# Substitutions in a nanobody directed at a BFN domain-containing protein

A protein surface that mixes hydrocarbon with charged and polar groups poses a chemical problem: a binder must cover the nonpolar parts while compensating any polar group that it strips of water. The site considered here, on a BFN domain-containing protein from Bacillota, was such a mixture, spread over helices and adjoining loops.

Target sequence: MRISLLSIEGKTYPLVFSLNAAEQIEDEYIPVTKMVDCLLEPEKFKKNSISLVKDIVYIMICEGIRYCTRKEIKQQDGKELILDIPDKESLYEDIGYEDSGILTEAMYSTLVKSKKKESTTK

Starting nanobody sequence: QGQLVESGGGLVQPGGSLRLSCADAGDISKAFFMAWYRQAPGKERELVARILILSSIYQADFVKGRFTISRDNAKSTLYLQMNSLKPEDTAMYYCARRDFLWYSELYWGQGTRVTVSA

Predicted starting complex, target first:
């Protein structure tokens, strides 16, 4: 399982796109096939794009914490992981507008790494 | 933020090559993605290629590997290498930028014209 990281105020959270995360997102929000489009063309999802990304990222964090707790993964890339499930509203209260892009970036990284053909542009 | 300025367009024979450049006065290394779009006369603007902040690349199927998007973060410049050009590639080519901010729209350059004809 690929683990992405999101750091907020020096706290590092794991994110996974597990089958459980995909099921929760499809049941409550959007089809999995639309999730990248939500990030690349947010104007097509304008009414719910901020709330949608916040909710999807939270699901990925909760599943990341559950995965890392079960697998006994306490650090990644030299950073200690937060393994207590955060309160959703408190998690985002400390993210200013100028930092809101870290959520989009985290969601994107979590979604697309497994689908990308390895190629580099130097 | 910054302005996008395209260059490198022109008249070229079928089978020829051109390299388009887009200078971004802002820092392109911080953009969520940079992209090239094109608009032929009477047609809607369409995505040609996109390069994301982590260097993931998308290319539209209609270019079939003939075009290569790249960037040079130190020069804050986006490139489109266009090979094996065909008359149907004749269009205005636009550089575009999207930031990670949730309300940001695509930010567009003024375009550079590419004409492919004998």
């Amino acid at each position: 399982m690929r683990i992405s990281l999101l750091s907020i105020e020096g706290k590092t959270y794991p994110l996974v796109f597990s089958l459980n995360a995909a099921e929760q997102i499809e049941d409550e929000y959007i089809p999995v096939t639309k999730m990248v489009d939500c990030l690349l063309e947010p104007e097509k999802f304008k009414k719910n794009s901020i709330s949608l990304v916040k909710d999807i990222v939270y699901i990925m964090i909760c599943e990341g914490i559950r995965y890392c707790t079960r697998k006994e993964i306490k650090q990644q890339d030299g950073k200690e992981l937060i393994l207590d499930i955060p309160d959703k509203e408190s998690l985002y209260e400390d993210i200013g507008y100028e930092d809101s892009g870290i959520l989009t970036e985290a969601m994107y990284s979590t979604l697309v790494k497994s689908k990308k053909k390895e190629s580099t542009t130097k | 933020q910054g302005q996008l300025v395209e260059s490198g367009g022109g008249l070229v024979q079928p089978g020829g090559s051109l390299r388009l450049s887009c200078a971004d006065a802002g820092d392109i290394s911080k953009a969520f993605f940079m992209a090239w779009y094109r608009q032929a006369p009477g047609k809607e603007r369409e995505l040609v290629a996109r390069i994301l902040i982590l260097s993931s690349i998308y290319q539209a199927d209609f270019v079939k590997g003939r075009f290569t998007i790249s960037r040079d973060n130190a020069k804050s410049t986006l490139y489109l290498q266009m090979n094996s050009l065909k008359p149907e590639d004749t269009a205005m080519y636009y550089c575009a930028r999207r930031d990670f901010l949730w309300y940001s729209e695509l930010y567009w350059g003024q375009g550079t014209r590419v004409t492919v004809s004998a």

All structures and outcomes below are computed predictions, with no affinity measurements behind them. Residues are numbered sequentially along each chain, not by an antibody scheme.

In the starting model, binder F32 and F33 in CDR1 and R50 and L52 in CDR2 gathered around target L40. From CDR3, R98 paired with target E43, F100 lay against the helix bearing target T104, and W102 and Y103 met target I50. Each candidate was made from, and compared with, the current lead, initially this starting design.

## S56E

The CDR2 substitution S56E scored level with the starting design and was not retained. Serine had only grazed target Y108, whereas the longer glutamate formed a hydrogen bond to it. The cost of removing water from the carboxylate may have cancelled the benefit.

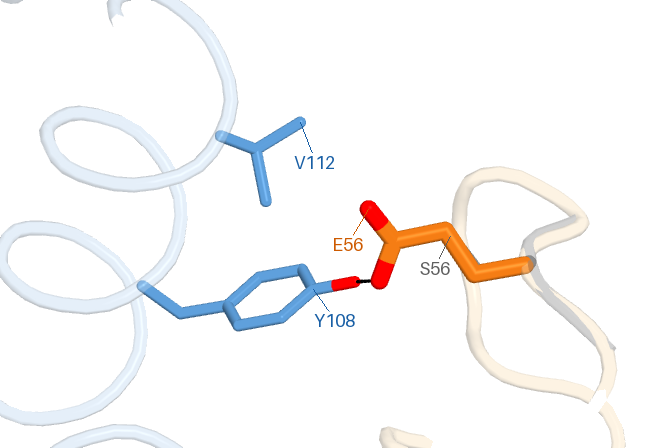
S56E beside target Y108 and V112, with the old binder laid onto the new pose, the old side chain in gray, the new in orange and target residues in blue. The close-ups each come from a single predicted structure, whose polar contacts are dashed; the text counts only contacts that most of the models share.

## S55I

S55I, also in CDR2, scored below the starting design and was set aside. The serine had no persistent contact with the target, and the variant could not be placed reliably, so the contacts did not explain the decline.

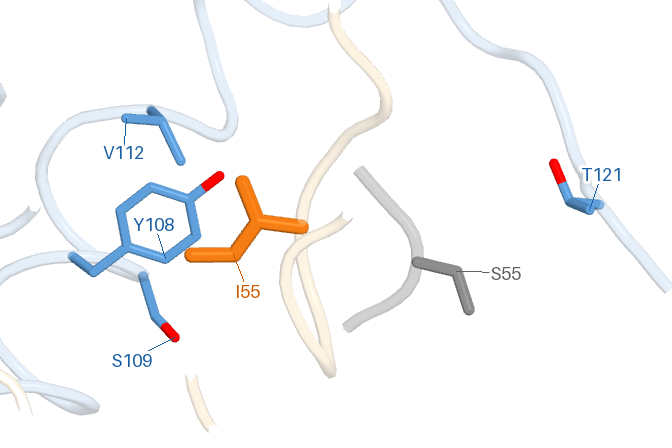
S55I laid onto the earlier design's pose, near target Y108, S109, V112 and T121.

## R98N

With R98N in CDR3, the candidate scored below the starting design, which remained the current lead. Arginine had formed a salt bridge with target E43, donated a hydrogen bond to the backbone of target L40 and rested against target P42. Asparagine is neutral and probably too short to do the same, although no dependable model of its complex emerged.

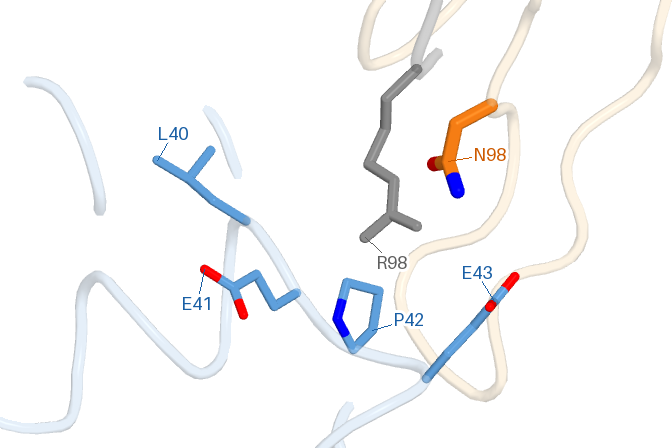
R98N with target L40, E41, P42 and E43.

## L54E

The candidate carrying L54E in CDR2 scored above the starting design and became the current lead. Leucine had merely brushed target S109, while glutamate lay against target Y108 and hydrogen-bonded to it. A tyrosine offers both a ring to pack against and a hydroxyl to bond with, and glutamate's methylene groups and carboxylate plausibly suited that pairing.

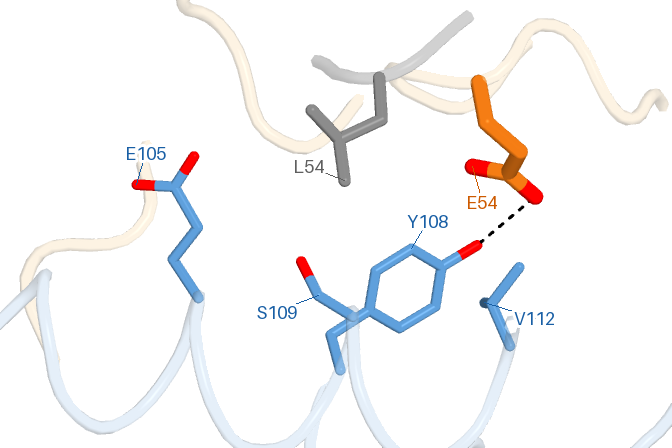
L54E with target E105, Y108, S109 and V112.

## W102I

W102I in CDR3 scored above the current lead and was carried forward. Both side chains contacted target S49, I50 and V53. Isoleucine exchanged a contact with target T104 for one with target S100, and its backbone hydrogen-bonded to target Y97 and S100. Binder L101 also reached target Y97. The smaller hydrophobic side chain may have let the loop settle close enough for its main chain to participate.

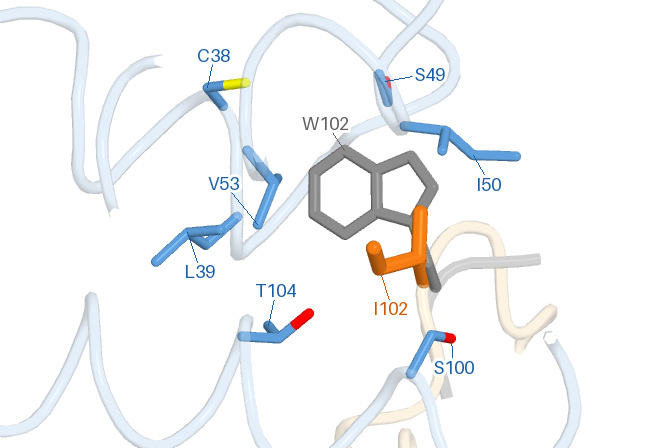
W102I among target S49, I50, V53, S100 and T104.

## E54I

Introducing E54I into CDR2 gave a candidate that scored below the current lead, so glutamate stayed. Isoleucine still touched target Y108 but made no hydrogen bond to it. Elsewhere, binder I102 gained contact with target L103, and binder Y103 lost its bond to the backbone of target S49. Together with L54E, this suggested that a polar partner for target Y108 was worth more than packing alone.

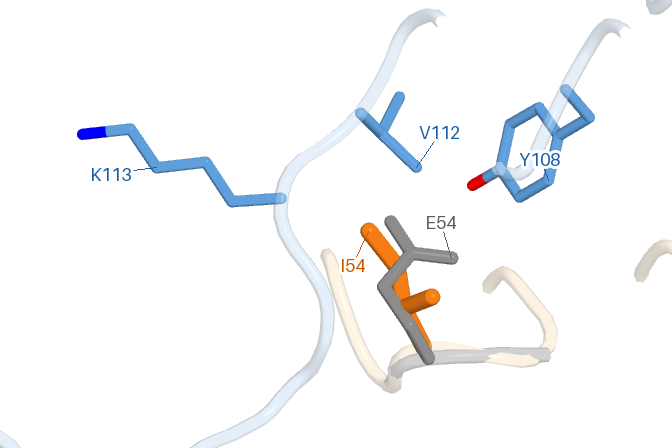
E54I with target Y108, V112 and K113.

## L52E and L101M

L52E in CDR2 and L101M in CDR3 together scored above the current lead, and both were adopted. E52 preserved leucine's packing against target L40 and Y108 and added a hydrogen bond to the tyrosine. Binder E54 now bonded to that residue through its backbone instead of its side chain, and binder R50 gained a salt bridge with target E41.

M101 kept contact with target Y97 but not E98, while the backbone of binder I102 lost its bond to target Y97. The new polar network in CDR2 was a plausible source of the gain, but the two substitutions were not tested separately.

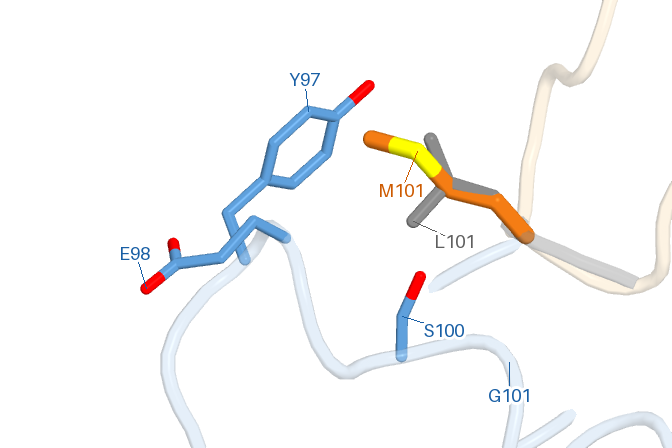
L101M with target Y97, E98, S100 and G101.

## E52Y and F100Y

Combining E52Y in CDR2 with F100Y in CDR3 produced a candidate that scored far below the current lead, and neither was kept. Binder E52 and F100 had both contacted target Y108, so enlarging both may have crowded it. This remained conjecture, since the variant yielded no trustworthy binding geometry.

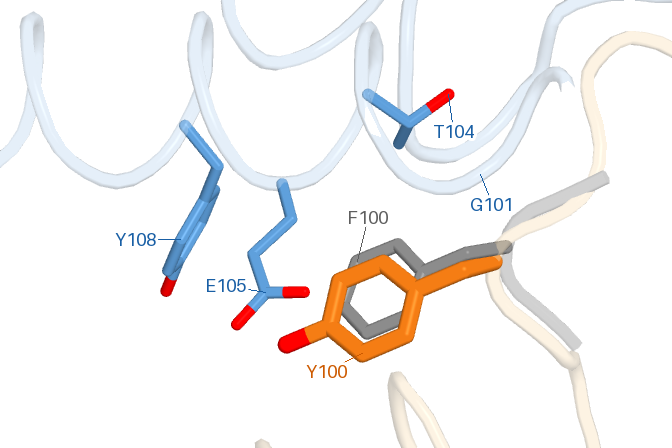
F100Y with target G101, T104, E105 and Y108.

## R50L

R50L in CDR2 scored far below the current lead and was discarded. Leucine touched target L40 but could not replace the salt bridge to target E41. The nanobody shifted, separating binder E52 from target L40 and binder E54 from target Y108. The charge pair therefore appeared to help position CDR2 as a whole.

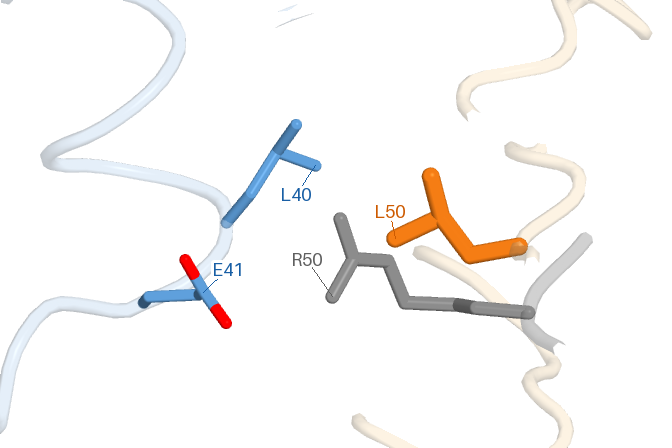
R50L beside target L40 and E41.

## F100G

The CDR3 candidate F100G scored below the current lead, which was retained. Glycine preserved the backbone hydrogen bond to target T104 but gave up the ring's packing across target G101, T104, E105 and Y108. Binder E54 traded its backbone bond to target Y108 for contacts with target S109, and binder I102 regained its bond to target Y97. These adjustments apparently did not make up for uncovering the helix.

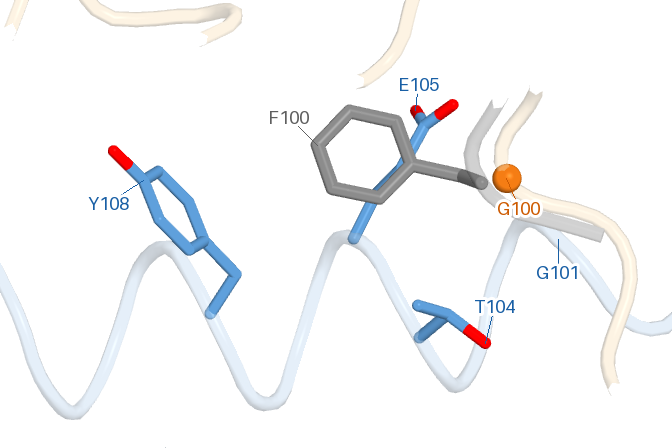
F100G against target G101, T104, E105 and Y108.

## R98H

With R98H in CDR3, the design scored far below the current lead and went no further. Histidine only skimmed target L39, replacing neither the salt bridge to target E43 nor the bond to the backbone of target L40. The binder moved: its R50 parted from target E41, and its Y103 bonded to the backbone of target K46 instead of S49. Like asparagine, histidine probably lacked the necessary reach and charge.

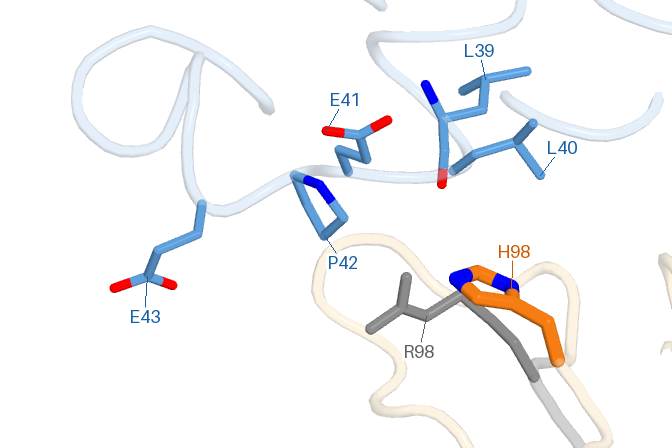
R98H with target L39, L40, E41, P42 and E43.

## F100T and Y103K

The paired CDR3 substitutions F100T and Y103K scored about the same as the current lead and were not adopted. Threonine kept the backbone bond to target T104 and packed against target G101 and E105, though not Y108. Lysine stayed against target S49 and I50 without tyrosine's hydrogen bond.

Meanwhile, binder F32 reached target T104, binder I53 reached target E105, and binder E54 bonded to target S109 in place of Y108. These neighbours may have compensated for the missing ring, although opposing effects of the two substitutions could not be excluded.

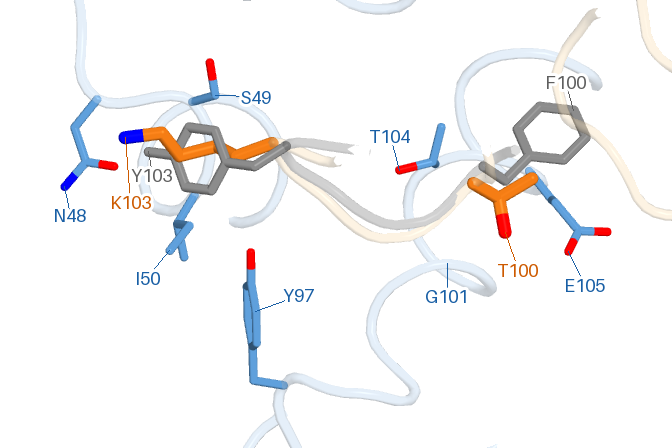
F100T and Y103K with target S49, I50, Y97, G101, T104 and E105.

## E54I and Y103Q

E54I in CDR2, accompanied by Y103Q in CDR3, scored on a par with the current lead, leaving it in place. Isoleucine maintained packing against target Y108 and V112, but the backbone bonds from position 54 to target Y108 and K116 disappeared, as did the packing of binder E52 against target Y108. Glutamine retained only contact with target S49. E54I may have mattered less now that binder E52 supplied a hydrogen bond to the tyrosine, or Y103Q may have offset its cost.

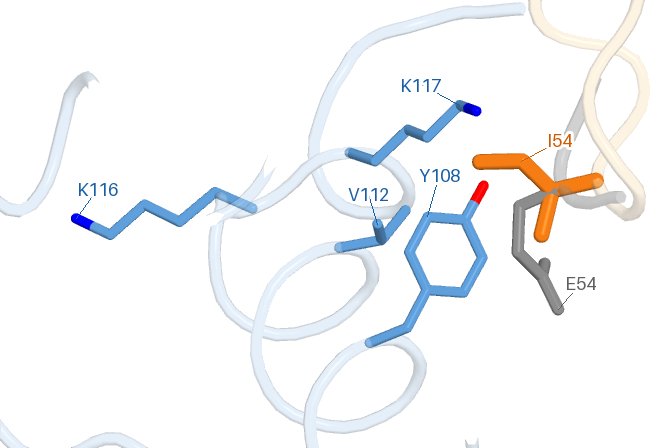
E54I with target Y108, V112, K116 and K117.

## F100Y

Made alone, F100Y in CDR3 scored below the current lead, and phenylalanine was kept. Tyrosine retained the contacts with target G101, T104 and E105 but lost that with Y108, to which the backbone of binder E54 also ceased to bond. New contacts from binder F32 to target T104 and binder I102 to target Y97 did not rescue the candidate. The added hydroxyl was perhaps difficult to accommodate without displacing the ring.

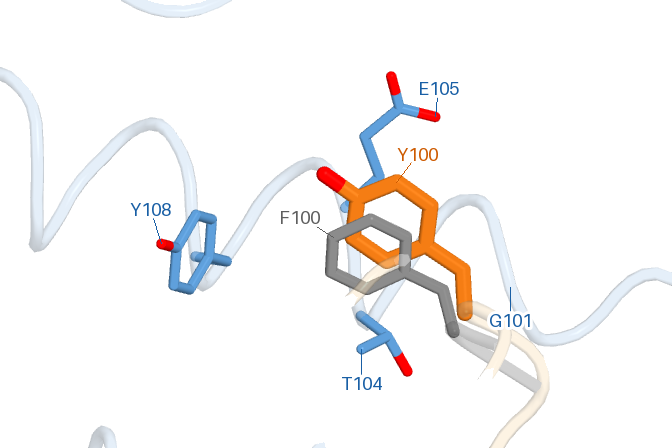
F100Y alongside target G101, T104, E105 and Y108.

## M101G

M101G in CDR3 scored above the current lead and replaced it. Methionine's packing against target Y97 was lost, and the glycine backbone took over the hydrogen bond to target T104 from binder F100. Bonds from binder E54 to target Y108 and binder Y103 to target S49 also disappeared, so the contacts alone did not account for the gain. Glycine can adopt backbone angles that are unfavorable for other residues, and it may have relieved strain in the loop.

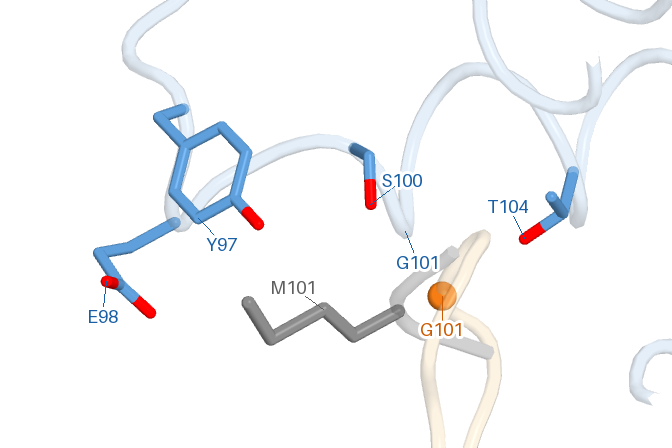
M101G with target Y97, E98, S100, G101 and T104.

## G101L

G101L, which restored the starting residue at this CDR3 position, scored far below the current lead, so glycine remained. Leucine lay against target Y97 and E98, and the bond to target T104 reverted to binder F100. Binder I102 and Y103 recovered hydrogen bonds, though Y103 lost contact with target Y97. As with methionine, extra contacts seemed to be worth less than the loop geometry that glycine allowed.

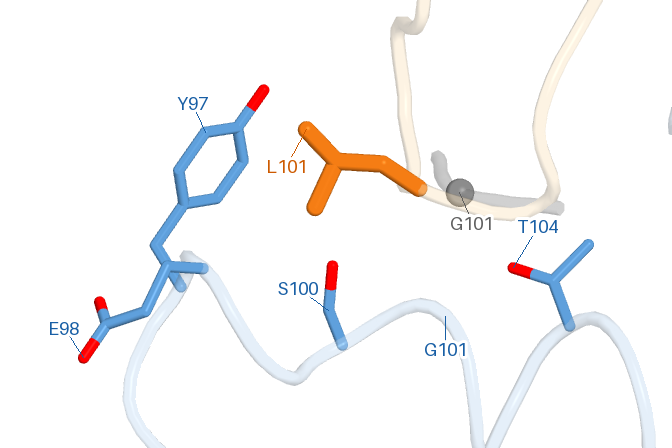
G101L with target Y97, E98, S100, G101 and T104.

## F32L and Y103G

The candidate combining F32L in CDR1 with Y103G in CDR3 scored above the current lead, and both substitutions were kept. Leucine contacted target L39, L40 and Y108, just as phenylalanine had. Glycine relinquished tyrosine's packing against target I50 and Y97 and made only glancing contact with target P42, while binder E54 gained packing and a hydrogen bond with target S114. A closer aliphatic fit or a more pliable CDR3 could have contributed, but neither was isolated.

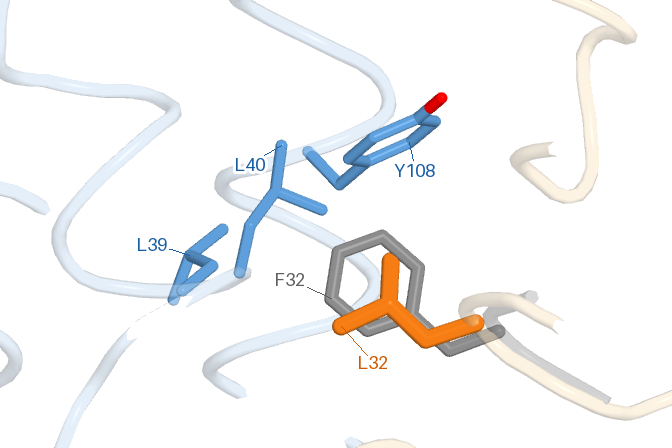
F32L with target L39, L40 and Y108.

## The final design and the preferences of the site

The best design overall carried F32L, L52E, L54E, L101G, W102I and Y103G. It scored far above the starting nanobody, and its interface was predicted with confidence.

Final sequence: QGQLVESGGGLVQPGGSLRLSCADAGDISKALFMAWYRQAPGKERELVARIEIESSIYQADFVKGRFTISRDNAKSTLYLQMNSLKPEDTAMYYCARRDFGIGSELYWGQGTRVTVSA

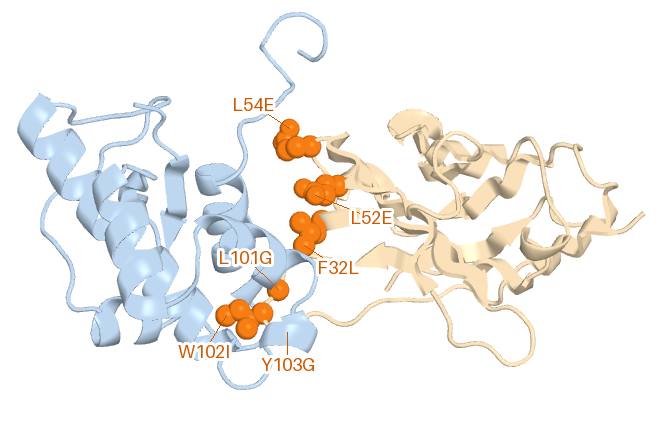
The whole final complex, with the target in pale blue, the binder in pale orange and side chains that differ from the start as orange spheres.

The predictions favored a nonpolar center flanked by charge pairs. Binder L32 and F33 covered target L40, while arginines at binder positions 50 and 98 paired with target E41 and E43. In CDR2, glutamate was favored at position 54 and, as part of a double substitution, at 52. In the final model, E52 hydrogen-bonded to target Y108, I53 and E54 packed against it, and E54 bonded to target S114 and the backbone of target K115.

In CDR3, the predictions favored phenylalanine at position 100 to cover the helix around target T104, glycine at 101, and the compact, hydrophobic isoleucine at 102 against target I50 and V53. Position 103 appeared tolerant, although it was only varied alongside other substitutions.

For predicted binding, the changes to avoid were replacing either arginine with a shorter, uncharged residue, placing glycine or tyrosine at 100, returning a bulky side chain to 101, and introducing tyrosines at 52 and 100 together. Isoleucine was also disfavored at 55, and at 54 when that position supplied the hydrogen bond to target Y108 without help from binder E52.